The target, large ribosomal subunit protein uL6 from Rhodopirellula baltica: MSRIGNKPVAIPSGVTVSIADRNIDVEGPKGKLSFKHRPEVKVAVDSDTNQVIVSRDGDDRPSREFHGLTRAIVANMLVGVKDGYEKKLEIVGVGYLASISGDTLQLRVGYANELHRKIPTDLTVTCPDQTHVVIQGCDKQSVGQFAAEIRSLRKPEPYKGKGIRYQGEQVKIKPGKSATK

The starting binder, a 124-residue nanobody (VHH), numbered sequentially along the chain: QLQLVESGGGLVQAGGSLRLSCTASGRGGAYGWFRQGPGKEREFVASILGFSGSTYYADSVKGRFTISRDNAKNTLYLQMNSLKSEDTAVYYCAKAASTRGASLITDPNSEWVWGKGTRVTVSS

Here is the predicted structure of the unmutated complex.
């Protein structure tokens, strides 16, 4: 039984949704995504309204939580295959560089050796220049997770702001102890 | 075995237009057009990111040239308008060697897979 107040998820133009055996497959101009949903929820396509409807039979806490999560995942999948997701990183520091070689992101960020991170197969990573990294893909979680992983390799330090930051991230800078006026 | 084949080059009068095309199948991090004029090194003309479609242009061609890609046809285009004699060159289609990324997309020395080139001659 569906609950009142649960809004259906509209299917964007150019996106197709297929559901079989709890597998939700979506395809759009930016790519394809697949997700196997929990048995506590039901997912269906209403072809008359071109919407995805997520419902639950139970009203216990796990069922309510899986219902909300599943609806959010489906909504994100539809946006992802239609428009895509993006995270931009900025590399700050003298001699700090980013580049792509093959399927590997290469980072020189102050360690003795260059860091290498394999680009996940579901993502595209570009370096418009040597100080910017653009991470793109259909899967919102994959884009965000990889961006956070890369930032964590050298988080911005508080004295000169050197490190890897999200573009536009405000980094707190402490006054230097040795500074005199 | 990936092979890029350019077409659309030829002789055109100054002020004229040409559209170059290049079949470049498969996923690429970025695509580009480069050119090599007589006695010059290969230089950047335009590039487009594979996922987003964001475009980049050399200052010498901004406002006159447009790069685009038709993903359904796996075809990269360069629309060249208001052509000048200094645009005379062999034009090369390029695809980033990486299917998942690209860096230095304005640098001809980056990891590009190159086409064979198509000649464009602009006469007065």
């Amino acid at each position: 039984m569906s609950r009142i107040g649960n809004k259906p998820v509209a299917i964007p133009s150019g996106v197709t949704v297929s559901i079989a055996d709890r597998n939700i497959d979506v395809e759009g101009p930016k790519g394809k995504l697949s997700f196997k949903h929990r048995p506590e929820v039901k997912v269906a396509v209403d072809s008359d309204t071109n919407q995805v409807i997520v419902s639950r039979d139970g009203d216990d806490r796990p069922s309510r939580e899986f219902h909300g999560l599943t609806r959010a995942i489906v909504a994100n999948m539809l946006v992802g295959v239609k428009d895509g997701y993006e995270k931009k990183l900025e590399i700050v520091g003298v001699g700090y560089l980013a580049s792509i070689s093959g399927d590997t992101l290469q980072l020189r960020v102050g360690y003795a050796n260059e860091l290498h991170r394999k680009i996940p197969t579901d993502l595209t990573v570009t370096c418009p220049d040597q100080t910017h990294v653009v991470i793109q893909g259909c899967d919102k979680q994959s884009v965000g997770q990889f961006a956070a992983e890369i930032r964590s390799l050298r988080k911005p330090e508080p004295y000169k702001g050197k490190g890897i930051r999200y573009q536009g991230e405000q980094v707190k800078i402490k006054p230097g102890k040795s500074a005199t006026k | 075995q990936l092979q890029l084949v350019e077409s659309g080059g030829g002789l055109v009068q100054a002020g004229g237009s040409l559209r170059l095309s290049c079949t470049a199948s498969g996923r690429g991090g970025a695509y580009g057009w480069f050119r090599q004029g007589p006695g010059k090194e290969r230089e950047f003309v335009a590039s487009i990111l594979g996922f987003s479609g964001s475009t980049y242009y050399a200052d010498s061609v901004k406002g006159r040239f447009t790069i685009s890609r038709d993903n359904a046809k796996n075809t990269l285009y360069l629309q060249m308008n208001s052509l000048k004699s200094e645009d005379t060159a062999v034009y090369y289609c390029a695809k980033a060697a990486s299917t998942r990324g690209a860096s230095l997309i304005t640098d001809p020395n980056s990891e590009w897979v190159w086409g064979k080139g198509t000649r464009v001659t602009v006469s007065s």

The site centred on the target's Thr124–Thr126 strand and the loops and strands around it. Binder residues Arg100, Ala102 and Leu104 formed backbone-to-backbone hydrogen bonds with target Val125 and Cys127, while binder Phe51 lay against a patch around target Gly137. Every structure described here, and every change in binding, is a computational estimate rather than a measurement. Each mutant was made from, and compared with, the baseline: the best design up to that point.

## Mutant 1: positions 51 and 98

The binder carrying Phe51→Leu/Ser98→Gly was predicted to underperform the baseline in binding. Phe51 had packed against target Lys30, Gly84, Thr124 and Gln136–Cys138, and Ser98 had hydrogen-bonded to the backbone of target Gly102. The mutant could not be placed reliably, but leucine offers less flat surface and glycine has no hydroxyl, so either edit may have cost contact.

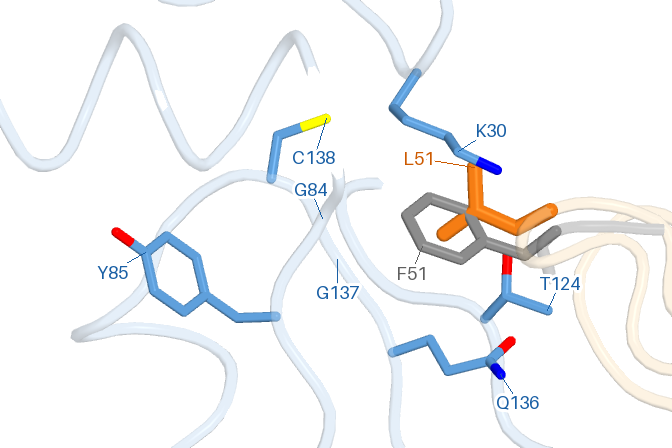
Phe51→Leu, with the old side chain in gray, the new in orange and target residues, including Lys30, Gly84 and Gln136, in blue. Only one of the repeated predictions is pictured each time, with dashes for its possible hydrogen bonds; the description keeps to bonds found in a majority of the models.

## Mutant 2: positions 102 and 103

Consider Ala102→Val/Ser103→Val: predicted affinity fell far below the baseline's. Ala102 had paired with the backbone of target Val125 and Cys127, and Ser103 had hydrogen-bonded to that of target Ile100. No dependable pose emerged. Valine branches close to the main chain and may have held the two backbones apart.

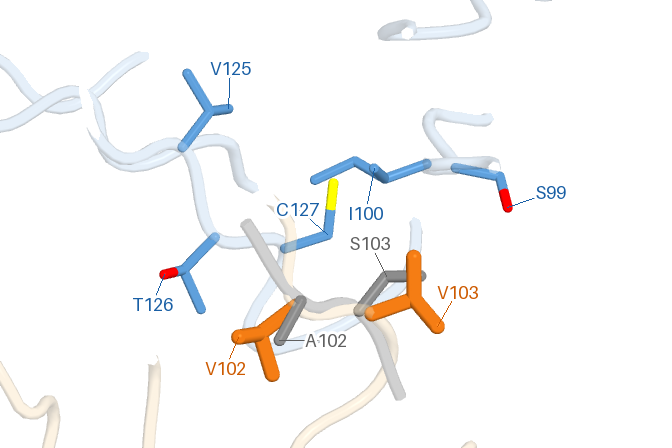
Ala102→Val/Ser103→Val beside target Ser99, Ile100 and Val125–Cys127.

## Mutant 3: positions 100 and 111

The computed result for Arg100→Asn/Glu111→Thr was weaker binding. Arg100 had formed a salt bridge with target Asp103 and a hydrogen bond to the backbone of target Ile119, while Glu111 had bonded to target Ser101 and Gly102. The new contacts were uncertain, but shorter, neutral side chains would lack both the charge and the reach.

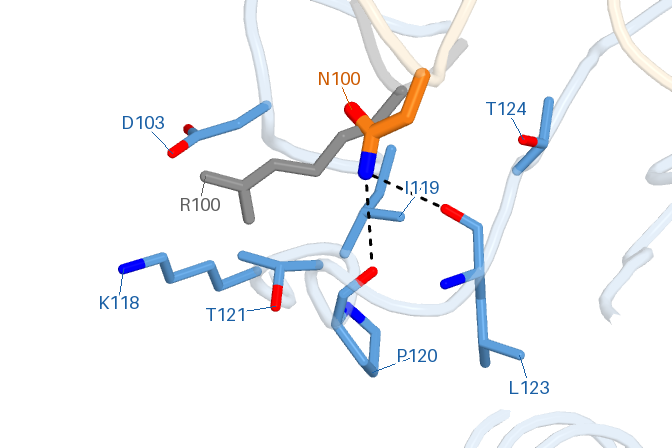
Arg100→Asn near target Asp103, Lys118, Ile119 and Thr121.

## Mutant 4: positions 51 and 103

Relative to the baseline, Phe51→Gln/Ser103→Trp seemed in the model to strongly disfavor complex formation. Glutamine replaced a broadly packed ring with a polar amide, and tryptophan brought great bulk where serine had nestled against target Ser99, Ile100 and Cys127. Lost packing and crowding were both plausible, though there was no trustworthy structure to check.

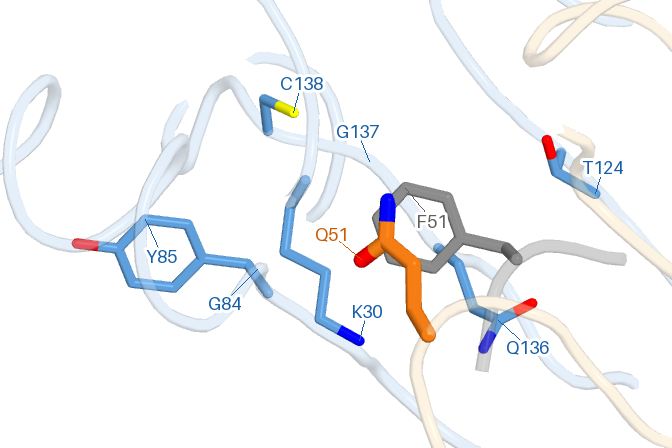
Phe51→Gln among target Lys30, Gly84 and Gln136–Cys138.

## Mutant 5: positions 27 and 103

In short, the prediction for Arg27→Ile/Ser103→Tyr was much worse binding. Arg27 had hydrogen-bonded to target Thr124 and the backbone of target Thr121 and Leu123, which an isoleucine side chain cannot do. Tyrosine may also have been too large for serine's place. The mutant's position on the target remained unresolved.

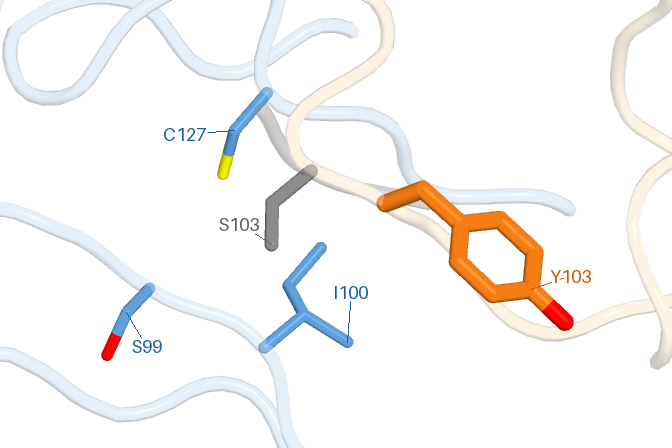
Ser103→Tyr next to target Ser99, Ile100 and Cys127.

## Mutant 6: positions 100 and 103

With Arg100→Phe/Ser103→Asn, the nanobody was expected to bind less well than the baseline. Phenylalanine cannot keep arginine's salt bridge to target Asp103, and asparagine, though polar, needs more room than serine beside target Ile100. Without a reliable model of the complex, both explanations remained inferences.

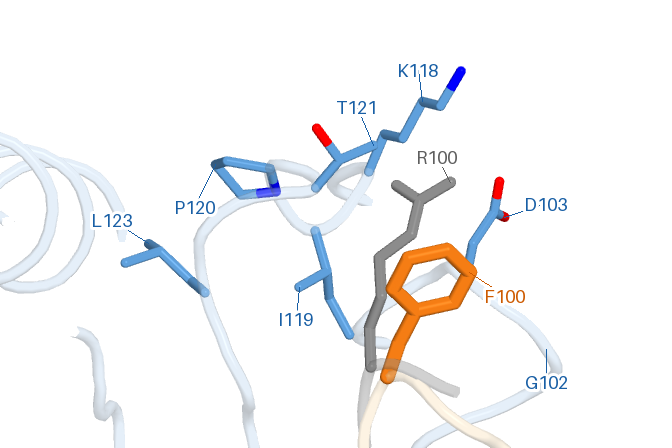
Arg100→Phe with target Asp103, Lys118, Ile119 and Thr121.

## Mutant 7: positions 98 and 101

Consider Ser98→Thr/Gly101→Ile, which sharply lowered the computed affinity. Threonine retained a hydroxyl that could in principle still bond to target Gly102. Binder Gly101 had only grazed target Ile100, Thr124 and Val125, but a glycine with little contact may still have no room for a side chain. No convincing pose was available to test that reading.

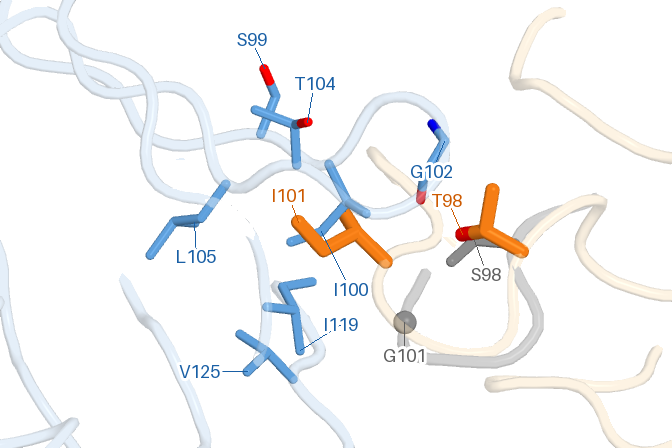
Ser98→Thr/Gly101→Ile laid onto the earlier design's pose, near target Ile100, Gly102, Ile119 and Val125.

## Mutant 8: positions 52 and 104

For Ser52→Asn/Leu104→Ile, the computation gave tighter binding. Ser52 had hardly reached the target, whereas the longer asparagine, whose amide can both donate and accept, hydrogen-bonded to target Glu86 and Gln136. Ile104 lacked leucine's backbone bond to target Cys127 but packed against target Asp129 as well as Gln130.

Elsewhere, binder Tyr56 and Ile105 settled onto target Pro128, while Arg27 and Phe51 lost their contacts with target Thr124, and Phe51 its backbone bond to target Lys30. The gains apparently outweighed the losses, though neither edit could be credited alone. Both entered the baseline.

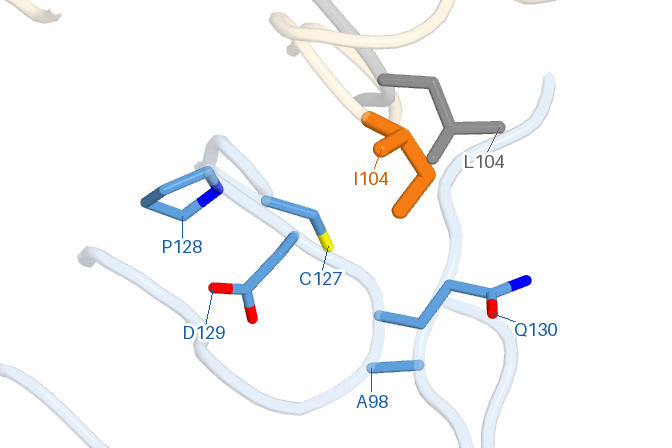
Leu104→Ile alongside target Ala98 and Cys127–Gln130.

## Mutant 9: positions 102 and 104

Against the new baseline, Ala102→Phe/Ile104→Phe was predicted to make complex formation far less favorable. Ala102 had rested on target Thr126 while bonding to the backbone on either side, and Ile104 had lain against target Asp129 and Gln130. The bound arrangement was uncertain, but rings this large may have disrupted the close pairing.

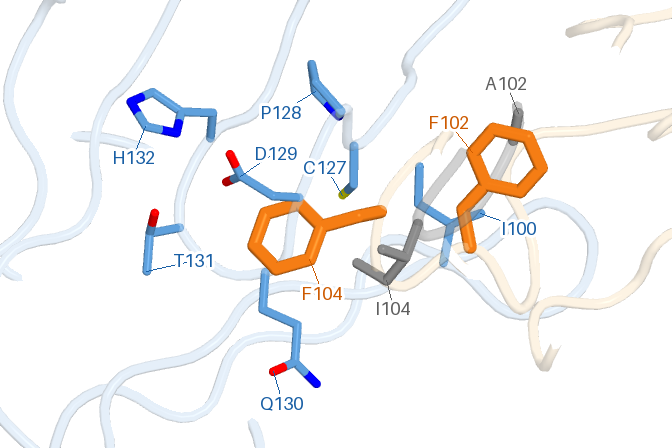
Ala102→Phe/Ile104→Phe superimposed on the earlier design's pose, with target Ile100 and Cys127–His132.

## Mutant 10: positions 98 and 103

The short version for Ser98→Gly/Ser103→Ala was better predicted binding. Ala103 gave up serine's hydrogen bond to target Ile100 but kept the packing. Gly98 lost the bonds to target Gly102 and Asp103, while neighboring binder Thr99 took up hydrogen bonding to that aspartate and Phe51 regained target Thr124. Small size may therefore have mattered more than a hydroxyl at binder position 103. Both edits were carried forward.

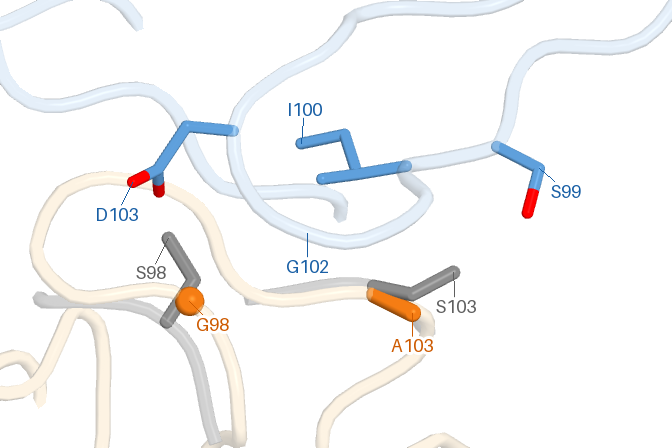
Ser98→Gly/Ser103→Ala facing target Ser99, Ile100, Gly102 and Asp103.

## Mutant 11: positions 27 and 51

The binder carrying Arg27→Tyr/Phe51→Thr fell far short of the baseline in modelled binding. Tyrosine probably could not reproduce arginine's bonds to the backbone of target Thr121 and Leu123, and threonine was likely too small to cover the patch around target Gly137. The new contacts could not be assigned with confidence.

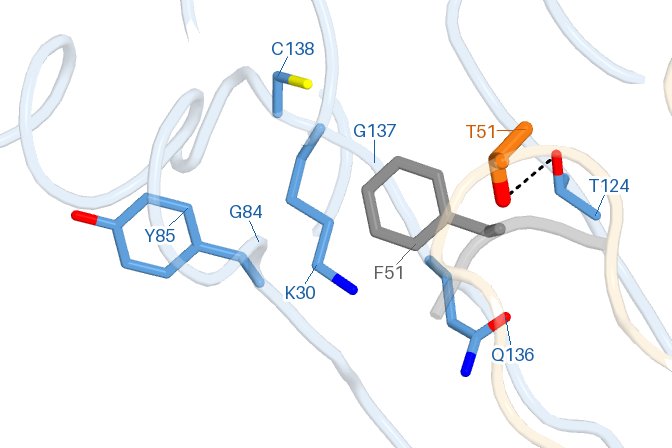
Phe51→Thr with target Lys30, Gly84, Thr124 and Gln136–Cys138.

## Mutant 12: positions 27 and 103

Take Arg27→Met/Ala103→Ile, for which predicted affinity dropped steeply. Methionine is long and flexible but has no side-chain donors for the backbone of target Thr121 and Leu123. Isoleucine may have overfilled the space where alanine met target Ile100, although the modelling settled on no clear pose.

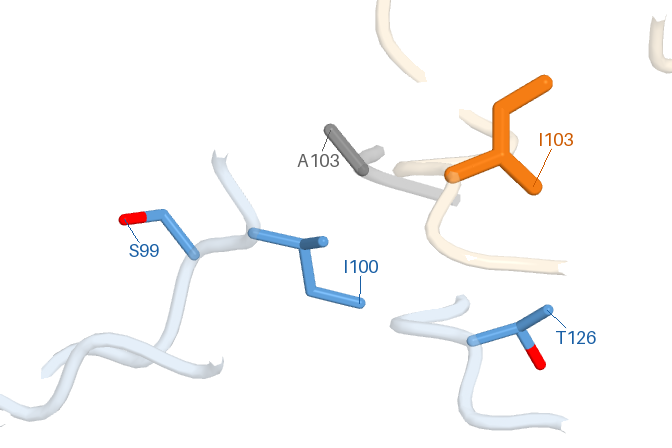
Ala103→Ile near target Ser99, Ile100 and Thr126.

## Mutant 13: positions 29 and 98

Computed binding for Gly29→Ala/Gly98→Ser was tighter than the baseline's. The restored Ser98 again hydrogen-bonded to target Gly102 and Asp103, while binder Thr99 released that aspartate and Phe51 no longer packed against target Thr124. Ala29, like the glycine before it, only brushed target Thr124 and Thr126, so contacts did not explain any contribution it made. The result suggested, without proving, that mutant 10 had owed more to Ala103 than to Gly98. This mutant became the baseline.

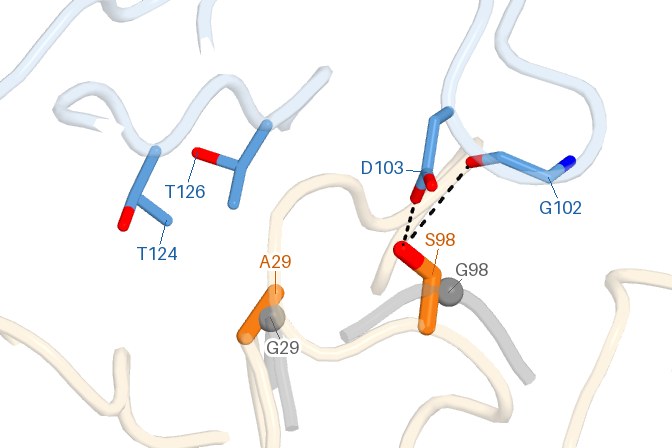
Gly29→Ala/Gly98→Ser with target Gly102, Asp103, Thr124 and Thr126.

## Mutant 14: positions 101 and 104

Relative to that baseline, Gly101→Lys/Ile104→Phe appeared to hinder the modelled association severely. Yet Lys101 made a salt bridge with target Asp103 and packed against target Ile100 and Ile119, and Phe104 added contact with target Ser99 and a backbone bond to target Cys127. Meanwhile, target Asp103 lost its hydrogen bond with binder Ser98 and its packing with Arg100, and Phe51 left target Cys138. Lysine may have displaced the aspartate's existing partners, but the contacts did not readily explain so large a fall.

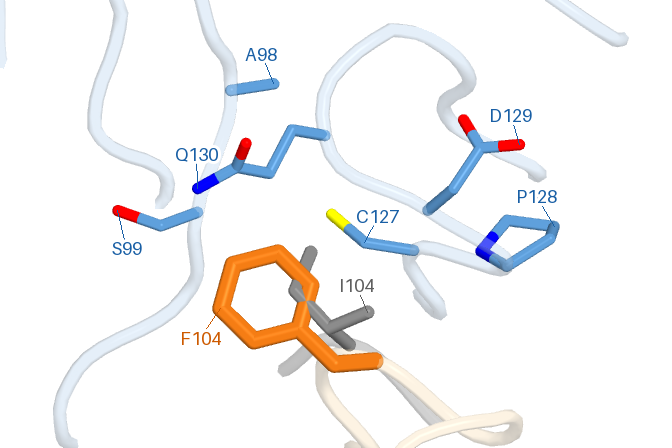
Ile104→Phe beside target Ala98, Ser99 and Cys127–Gln130.

## Mutant 15: positions 56 and 103

Put briefly, Tyr56→Ile/Ala103→Leu was expected to bind far worse. Ile56 still rested on target Pro128, but Leu103 lost alanine's packing against target Ile100 and scarcely met target Cys127. Binder Ala102 also lost its backbone bond to that cysteine, Glu111 its bond to target Ser101, and Phe51 its contact with target Cys138. This pattern would fit an oversized side chain levering the loop away.

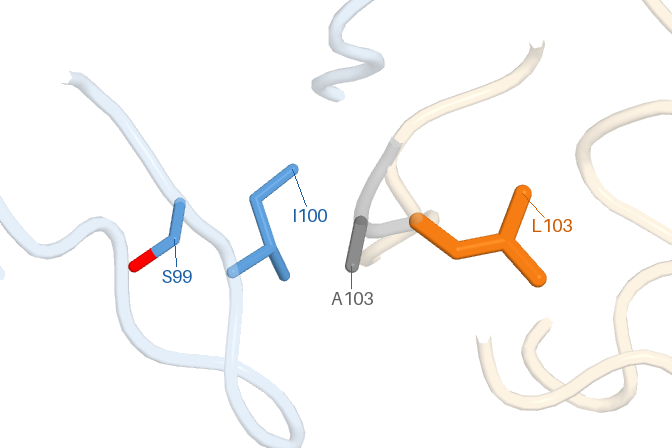
Ala103→Leu next to target Ser99 and Ile100.

## Mutant 16: positions 51 and 102

Bearing Phe51→Leu/Ala102→Asn, the nanobody trailed the baseline by a wide margin in predicted binding. Leucine again removed the ring from the patch around target Gly137, and asparagine may have been too bulky where alanine had lain against target Thr126. No credible placement was found to help separate these effects.

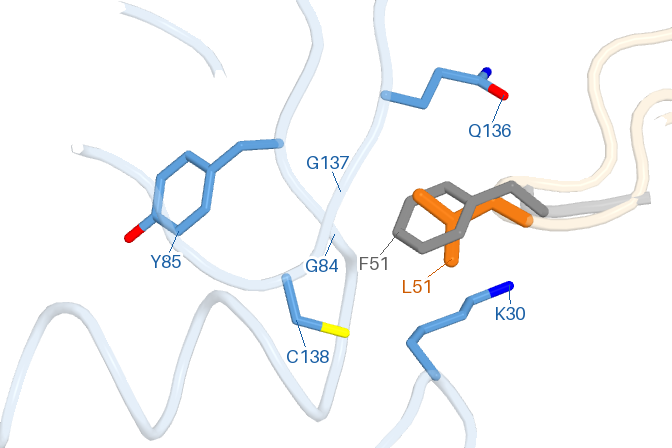
Phe51→Leu among target Lys30, Gly84, Tyr85 and Gln136–Cys138.

## Mutant 17: positions 100 and 111

Consider Arg100→Phe/Glu111→Asn: computed affinity was greatly reduced. Phe100 kept the backbone bond to target Val125 and the packing against target Asp103 and Thr121, but lost the salt bridge and the bond to target Ile119. Asn111 made no lasting contact where glutamate had held target Ser101 and Gly102, and binder Ala102 slipped off target Thr126. Removing a positive charge near target Lys118 apparently did not compensate.

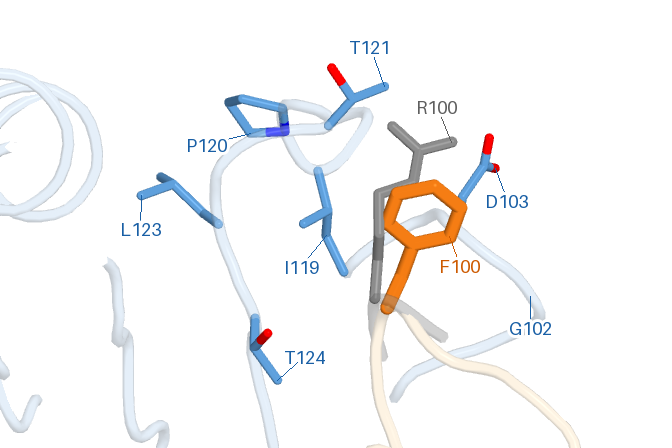
Arg100→Phe near target Asp103, Ile119 and Thr121.

## What this target wants from a binder

The best design was mutant 13, predicted to bind far better than the start, with moderate confidence in its modelled interface. Its net edits were Gly29→Ala/Ser52→Asn/Ser103→Ala/Leu104→Ile.

Final sequence: QLQLVESGGGLVQAGGSLRLSCTASGRGAAYGWFRQGPGKEREFVASILGFNGSTYYADSVKGRFTISRDNAKNTLYLQMNSLKSEDTAVYYCAKAASTRGAAIITDPNSEWVWGKGTRVTVSS

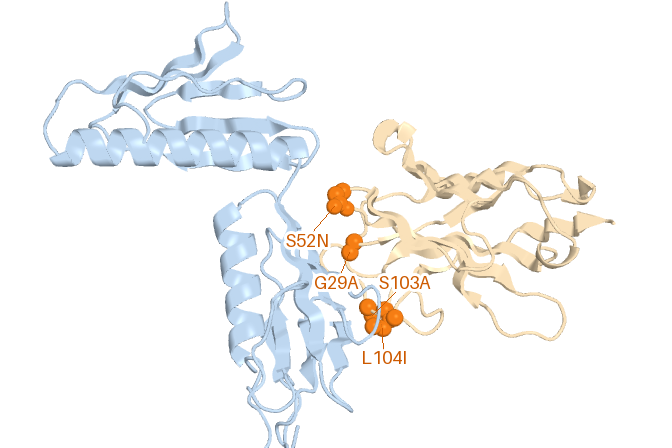
The whole final complex, with the target in pale blue, the binder in pale orange and the side chains that differ from the start as orange spheres.

The predictions favored a binder loop whose backbone paired closely with target Val125–Cys127, in the final design through Arg100, Ala102 and Ile105. Within that loop they favored small residues: Gly101, Ala102 and Ala103. Around it, they favored polar side chains that reached their partners, namely Arg100 and Ser98 for target Asp103, Glu111 for target Ser101 and Gly102, and Asn52 for target Glu86 and Gln136. Packing came from the Phe51 ring around target Gly137, Ile104 against target Asp129 and Gln130, and Tyr56 and Ile105 on target Pro128.

Predicted binding fell in every mutant that enlarged binder position 101 or 102, put anything larger than serine at 103, placed phenylalanine at 104, or replaced Arg27, Phe51, Arg100 or Glu111. Because edits always came in pairs, these are patterns rather than isolated effects, and the case for Arg27, which was not among the final contacts, is especially tentative. The most consistent warning from the predictions was against adding bulk where the two backbones met.